# Designing a minibinder for the arginine repressor

The binder covers a stretch of β-strands and adjoining loops on the arginine repressor from Lactobacillaceae, a surface of hydrophobic side chains bordered by polar ones. All binding outcomes here are deduced from predicted structures, with no measurements behind them.

Target sequence: MKREDRQTEILKIIRSQKISSITELRGVLAEREINVAMATLSRDLQSLRVGKIMDSETKVRYFAQQSIEKDPSDELLVEVRDEVTDVIVNDFIVVIRTVPYWTDSISDLIDRSDFPEVVSTLAGYDNMWVLTKGNQDATRFANRIRALMG

Starting binder: SIRLNLSPERKQRYVEFGFMLVYALKEFLRRGELSRERLERILDQFIEIDYARVFPPEEVEEYRRQFERVIDSN

This is the structural model for those sequences.
Amino acid sequence: MKREDRQTEILKIIRSQKISSITELRGVLAEREINVAMATLSRDLQSLRVGKIMDSETKVRYFAQQSIEKDPSDELLVEVRDEVTDVIVNDFIVVIRTVPYWTDSISDLIDRSDFPEVVSTLAGYDNMWVLTKGNQDATRFANRIRALMG
Amino acid sequence: SIRLNLSPERKQRYVEFGFMLVYALKEFLRRGELSRERLERILDQFIEIDYARVFPPEEVEEYRRQFERVIDSN
């Protein structure tokens, strides 16, 4: 199996199930007839930037920055619903507050989505800064993100 | 009270974004679309929330001085 195909399966599993350990992930892969050495799987998780997050109920699960879905807007919706806690408009700047450590995935998705309002982003610890083209652009962008929060 | 141990590449992104932010603040100030008071408040929030978590205090003060020089230059 090609590395890219294996990594696609890893992301599908992480997205569809609560996986709490590399041993558990290897077991699920084996059930799907994908046999991979632990060292290879560890390198795959590092390549995919997979990490662990604590949800509001103190459960740990694997979280991946990249989706197996190729439409960034679908992935952005999932990430916003899971990770964004607040959106603050400050003149031409939007500050998006997030769950700690996982702002990188949202920032990368926004950059790849080619929003016309956005000039640049910075993913911090529990927030990200979004530089926009102006005050109206900031308001418009913030409202787009708020709509995704539900 | 969180200080992040980031790679050199990640720290470089903070520096690059910081100057992009400062040049944008300067431009909006020049066009009369942002007051000096609001510019200073935005910059202080950025430094206090994000830079202080990444850079040691002496480097944060040096970056603040560099940012202020950009804002005040022609």

Two binder helices lie against this surface. The binder has 74 residues, and every residue numbered 90 or higher below belongs to the target. Each variant edits the running best, initially the starting binder, and is compared with it.

## The strand face and its charged rim

How do Phe17Ser and Leu25Phe, both in helix 1, affect binding?

Result: The pair is expected to hurt greatly, and no reliable pose emerges. Phe17 spans the target's Ser120, Thr121, Leu122, Trp129 and Leu131, a patch that small, polar serine probably cannot cover. Position 25, which rests on target Phe92, also grows bulkier, so the cause is shared or uncertain.

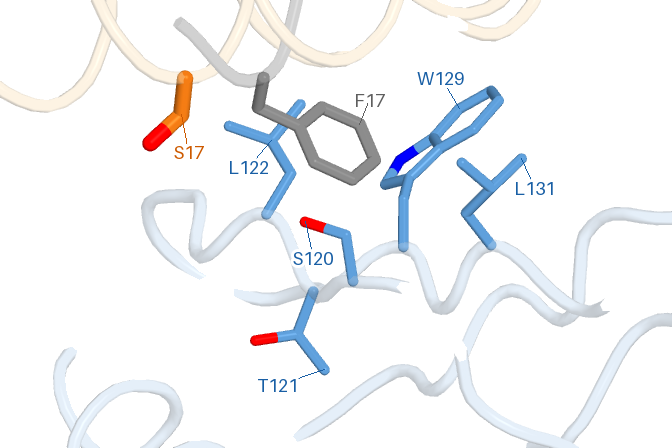
Phe17Ser near Ser120, Leu122, Trp129 and Leu131, with the old side chain gray, the new one orange and target residues blue. Each close-up shows one of several predicted models, with close polar atoms joined by dashes; the discussion ignores those that don't recur across predictions.

What if Arg10Leu, Arg38Val and Arg53Phe replace three arginines?

Result: Predicted binding suffers badly, with no dependable placement. These arginines form salt bridges to the target's Asp104, Asp91 and Asp126, respectively. Hydrophobic replacements cannot pair with those acids.

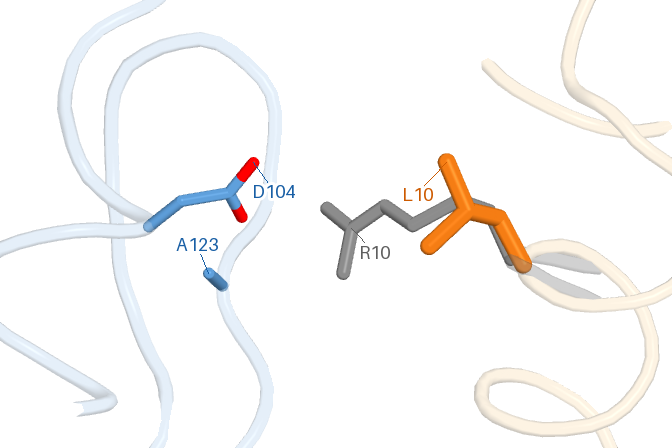
Arg10Leu with target Asp104 and Ala123.

What follows from Leu21Ile, Leu25Phe and Ile42Leu?

Result: They are expected to hurt severely, leaving the pose uncertain. Originally, Leu21 touches target Ile93, Leu25 touches Phe92, and Ile42 touches Asn90 and Ile93. All three positions stay hydrophobic, which suggests that shape matters here.

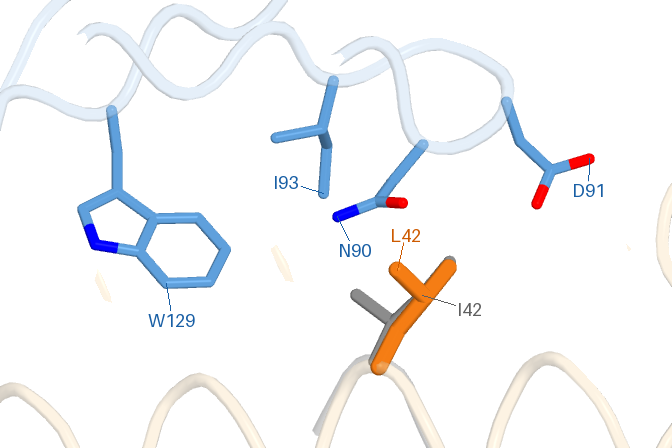
Ile42Leu with target Asn90, Asp91, Ile93 and Trp129.

## The N-terminal loop and the helix faces

How does the binder fare with Ile2His and Gln45Arg?

Result: A large loss of affinity is predicted. In the N-terminal loop, His2 fails to keep isoleucine's hold on target Tyr125. In helix 2, position 45 gives up a hydrogen bond to Asn90 and brings positive charge near Arg97. Neither effect is isolated.

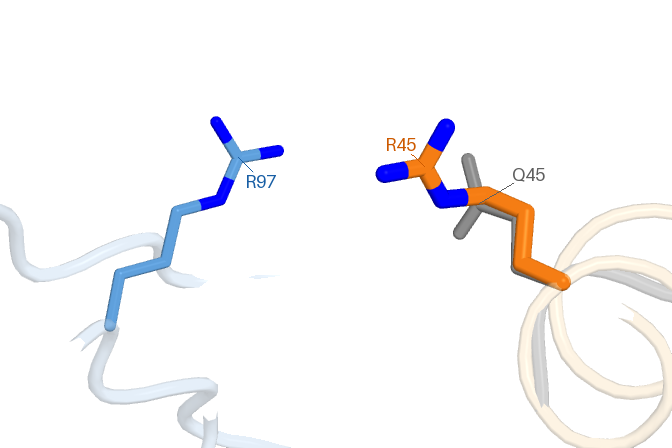
Gln45Arg with target Arg97.

What about Ile2Arg, Arg10Phe and Ile49Phe?

Result: This set is expected to hurt substantially. Arg2 has no stable partner, and Phe10 trades the salt bridge with target Asp104 for packing on Gly124 and Tyr125. Position 49 goes from grazing Asn127 to grazing Arg97. The new aromatic contacts apparently do not repay the losses.

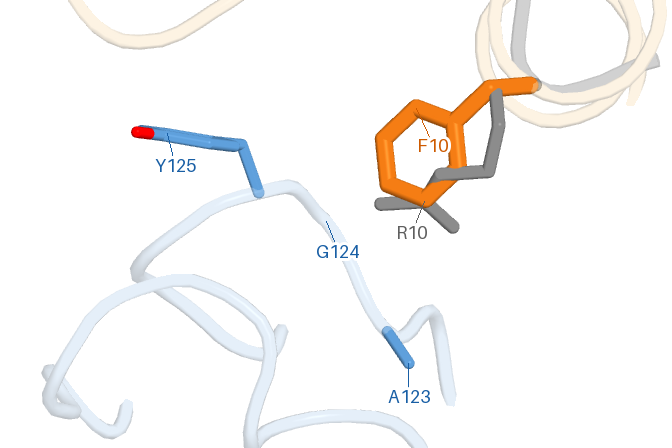
Arg10Phe with target Ala123, Gly124 and Tyr125.

What happens when Leu25Ala accompanies Gln45Arg?

Result: The pair is expected to help, and it becomes the running best. Ala25 still touches target Phe92, while Arg45 loses the Asn90 hydrogen bond and only brushes Trp129. Binder Phe28 now reaches Lys133 and Leu34 reaches Phe92, although Ala24 leaves Phe92. A smaller residue at 25 may let its neighbours settle closer.

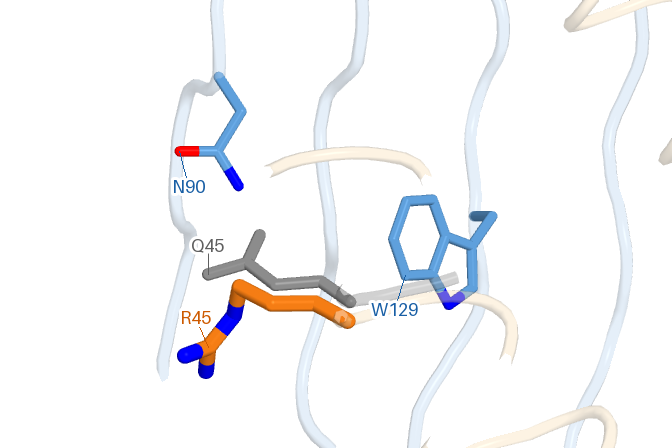
Gln45Arg with target Asn90 and Trp129.

With those edits kept, what do Tyr14Met and Arg38His do?

Result: Modelled binding falls sharply. Met14 still rests on target Leu122, and His38 hydrogen-bonds to Asp91 in place of the salt bridge. Binder Ile2 and Arg53 both lose Tyr125. The modest changes at the edited sites do not readily explain so large a drop.

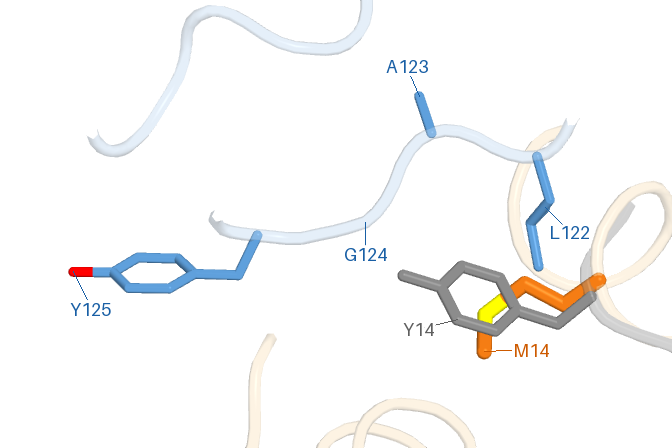
Tyr14Met with target Leu122, Ala123, Gly124 and Tyr125.

How do Tyr14Glu, Leu21Ala and Arg45Met compare?

Result: They are expected to hurt heavily. Glu14 leaves target Leu122 for a hydrogen bond to the Tyr125 backbone, Ala21 moves from Ile93 to Trp129, and Met45 settles on Asn90 and Val95. The binder shifts and loses the Arg10 salt bridge, perhaps because helix 1 has less hydrophobic bulk to seat it.

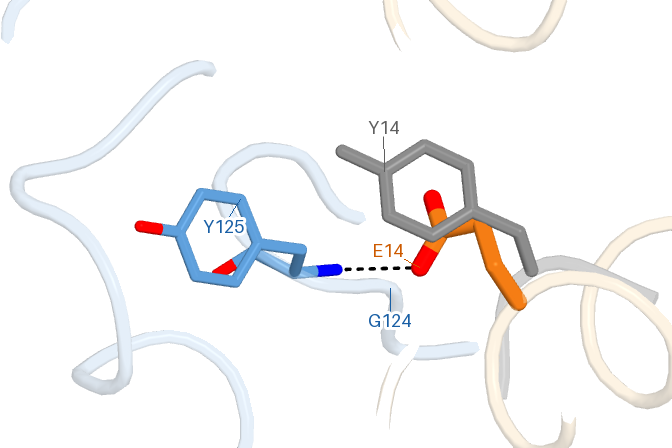
Tyr14Glu with target Gly124 and Tyr125.

Where do Ile2Ala, Arg38Asp and Arg53Gly lead?

Result: A steep decline is predicted, with no trustworthy pose. Ala2 offers target Tyr125 less surface, and Asp38 would set an acid against Asp91. Gly53 cannot bridge to Asp126 and may loosen helix 2.

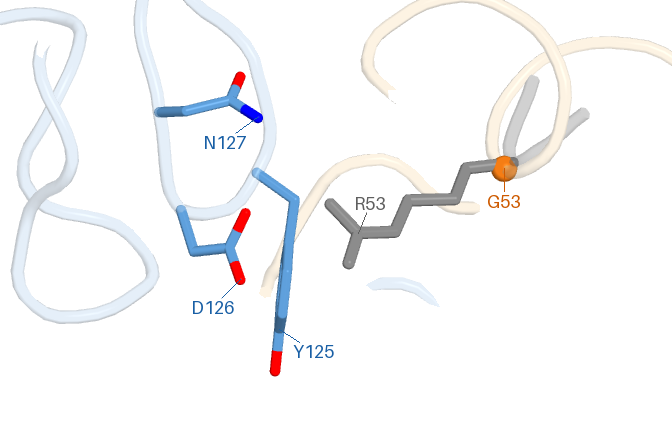
Arg53Gly with target Tyr125, Asp126 and Asn127.

## Around the target's Phe92 and Trp129

What comes of moving aromatic bulk with Leu21Phe, Phe28Val and Phe46Ile?

Result: The exchange is expected to hurt considerably. Phe21 adds target Phe92 and Leu131 to its Ile93 contact. However, Val28 keeps only Phe92, losing Lys133 and Gly134, and Ile46 keeps Trp129 but loses Leu122. The original rings probably provide reach that shorter, branched side chains lack.

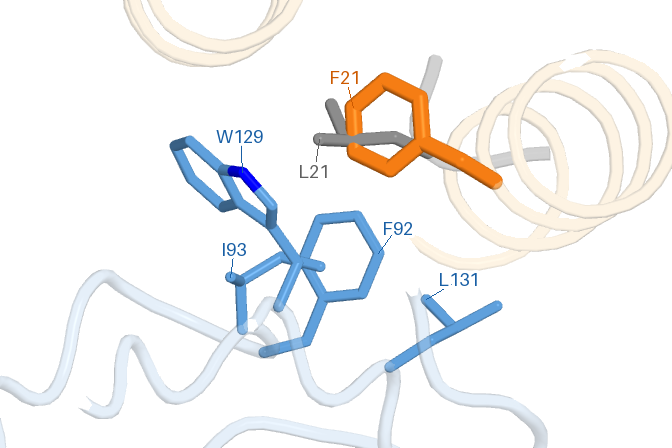
Leu21Phe with target Phe92, Ile93, Trp129 and Leu131.

What if Ala25Leu restores the leucine, alongside Asp50Asn?

Result: This is expected to hurt, though less drastically. Leu25 still meets target Phe92, but the contacts that Phe28 and Leu34 gained with Ala25 disappear, consistent with a preference for a small residue. In helix 2, Asn50 lacks aspartate's hydrogen bond to Trp129 and only skims that area, which may also contribute.

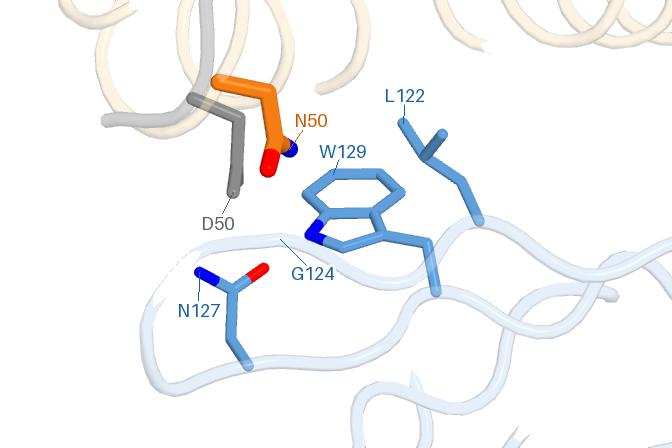
Asp50Asn with target Leu122, Gly124, Asn127 and Trp129.

How are three new rings, Leu4Phe, Arg13Tyr and Ala25Tyr, received?

Result: Computed binding is far weaker, and the binder finds no convincing position. In the running best, Leu4 lies on target Tyr125, while Arg13 hydrogen-bonds to Ser120 and the Thr121 backbone. The rings may disturb these contacts or crowd Phe92 beside position 25.

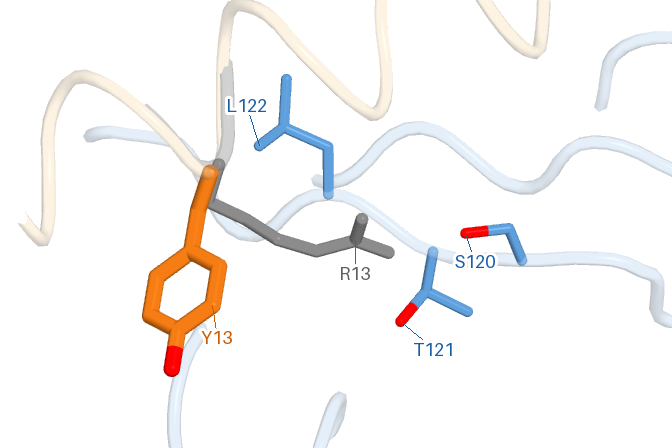
Arg13Tyr with target Ser120, Thr121 and Leu122.

What is the effect of Arg13Gln with Arg45Ser?

Result: Little change is expected, so the running best stays. Gln13 loses both hydrogen bonds and just touches target Leu122, while Ser45 brushes Trp129 as arginine did. Neither arginine seems essential, though a new hydrogen bond from binder Arg10 to the Ala123 backbone may compensate.

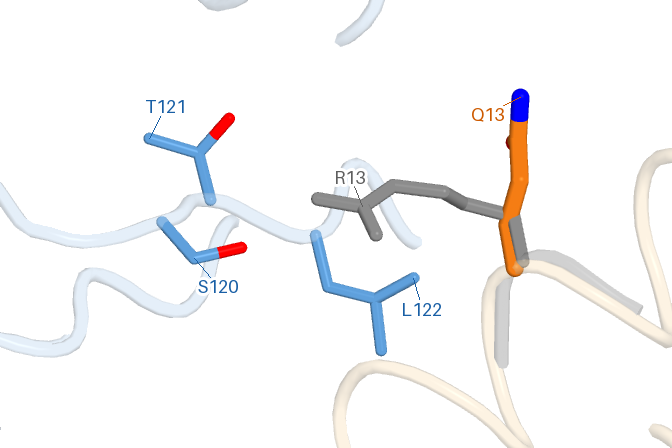
Arg13Gln with target Ser120, Thr121 and Leu122.

And Arg38Asn with Asp50Gln, both in helix 2?

Result: Predicted binding holds about level, and the edits are not kept. Asn38 replaces the salt bridge to target Asp91 with a hydrogen bond. Gln50 packs against Leu122 and Trp129, hydrogen-bonding to Asn127 instead of Trp129. Both charges appear dispensable in this combination.

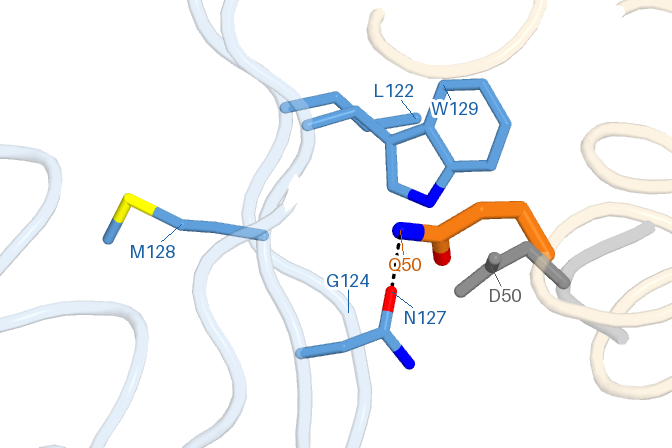
Asp50Gln with target Leu122, Gly124, Asn127 and Trp129.

What do Leu4Tyr, Phe28Arg and Asp50His bring?

Result: Together they are expected to hurt markedly. Tyr4 loses steady contact with target Tyr125. Arg28 keeps Phe92 and hydrogen-bonds to Asn135, but gives up Lys133 and Gly134. His50 lies on Leu122 and Trp129 without the old hydrogen bond. Poorer packing at both ends of the interface is a plausible cause.

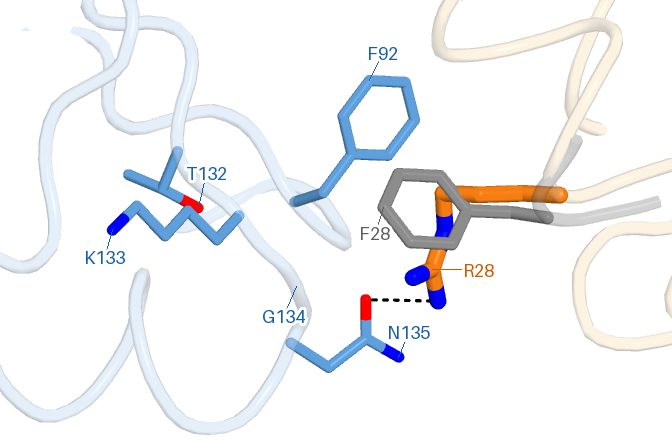
Phe28Arg with target Phe92, Lys133, Gly134 and Asn135.

## The patch around the target's Leu122

How does Phe17Val fare with Ile49Tyr?

Result: A major loss is predicted, and the pose is unresolved. Valine is hydrophobic but probably too short to span the target from Ser120 to Leu131 as Phe17 does. Tyr49 also adds bulk where isoleucine only grazes Asn127.

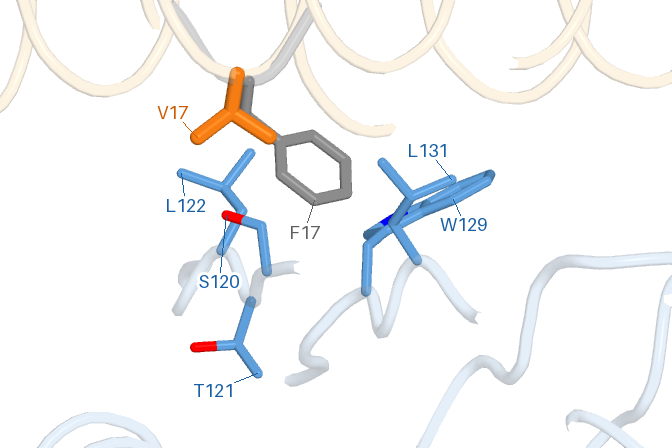
Phe17Val with target Ser120, Leu122, Trp129 and Leu131.

What about Phe17Ile, Ala24Pro and Phe46Trp?

Result: These are expected to hurt greatly, again without a reliable pose. Isoleucine lacks the broad ring of Phe17, proline may break helix 1 over target Leu131, and tryptophan may overfill the space beside Leu122 and Trp129. Any of these could be responsible.

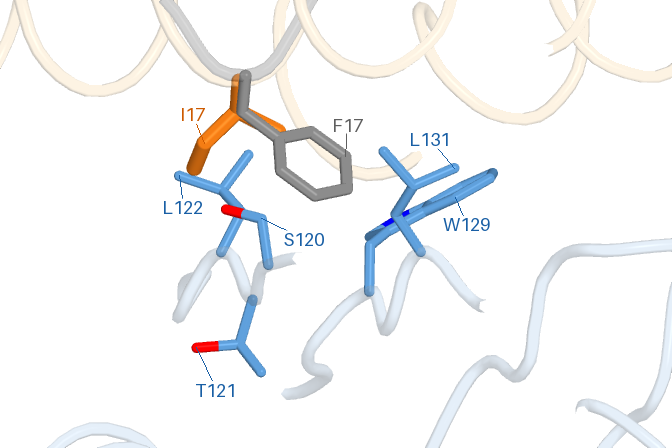
Phe17Ile with target Ser120, Leu122, Trp129 and Leu131.

What happens with Leu34Ile, Arg38Asn and Asp50Met?

Result: The combination is expected to help and becomes the running best. In the loop between the helices, Ile34 keeps target Asp91 and Phe92, while Asn38 loses the salt bridge and hardly meets Asp91. Met50 exchanges a hydrogen bond for packing across Leu122, Gly124 and Trp129, and binder Leu21 and Arg45 also pack against Trp129. Methionine's flexible, nonpolar chain plausibly suits this patch, but no variant tests it alone.

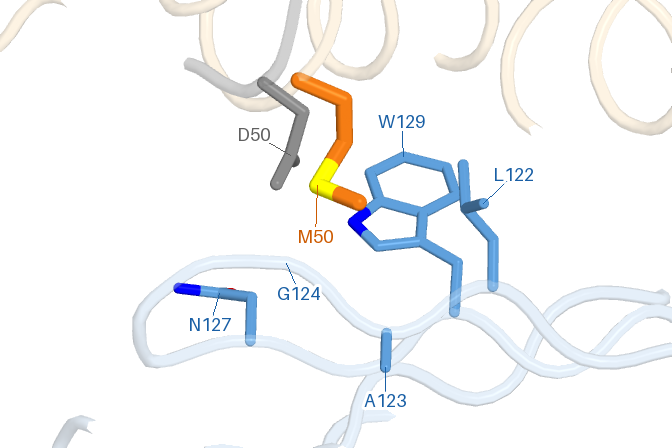
Asp50Met with target Leu122, Gly124, Asn127 and Trp129.

## What this target wants from a binder

The overall best carries Leu25Ala, Leu34Ile, Arg38Asn, Gln45Arg and Asp50Met. It is predicted to bind far better than the start, with a confidently modelled interface.

Final binder: SIRLNLSPERKQRYVEFGFMLVYAAKEFLRRGEISRENLERILDRFIEIMYARVFPPEEVEEYRRQFERVIDSN

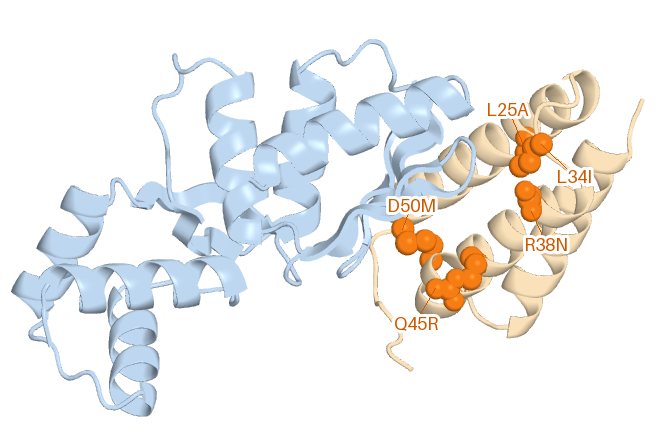
The final complex, with the target pale blue, the binder pale orange and side chains that differ from the start as orange spheres.

The predictions favor hydrophobic cover over the target's Leu122, Trp129 and Leu131, supplied by binder Tyr14, Phe17, Leu21, Phe46 and Met50. Near target Phe92, they favor a small residue at 25, phenylalanine at 28 and an aliphatic residue at 34. Aliphatic Ile2 and Leu4 hold target Tyr125.

At the rim, the best design keeps salt bridges from Arg10 to target Asp104 and from Arg53 to Asp126. Positions 13, 38 and 45 can take certain neutral polar residues. Arg45 still lies near target Arg97, so that like-charge pairing appears tolerable.

The predictions argue against shrinking Phe17, replacing Tyr14 or Phe28, adding bulk at 25, putting polar residues at 2 or removing Arg10 or Arg53. Because every variant combines edits, these preferences are inferences from groups of changes.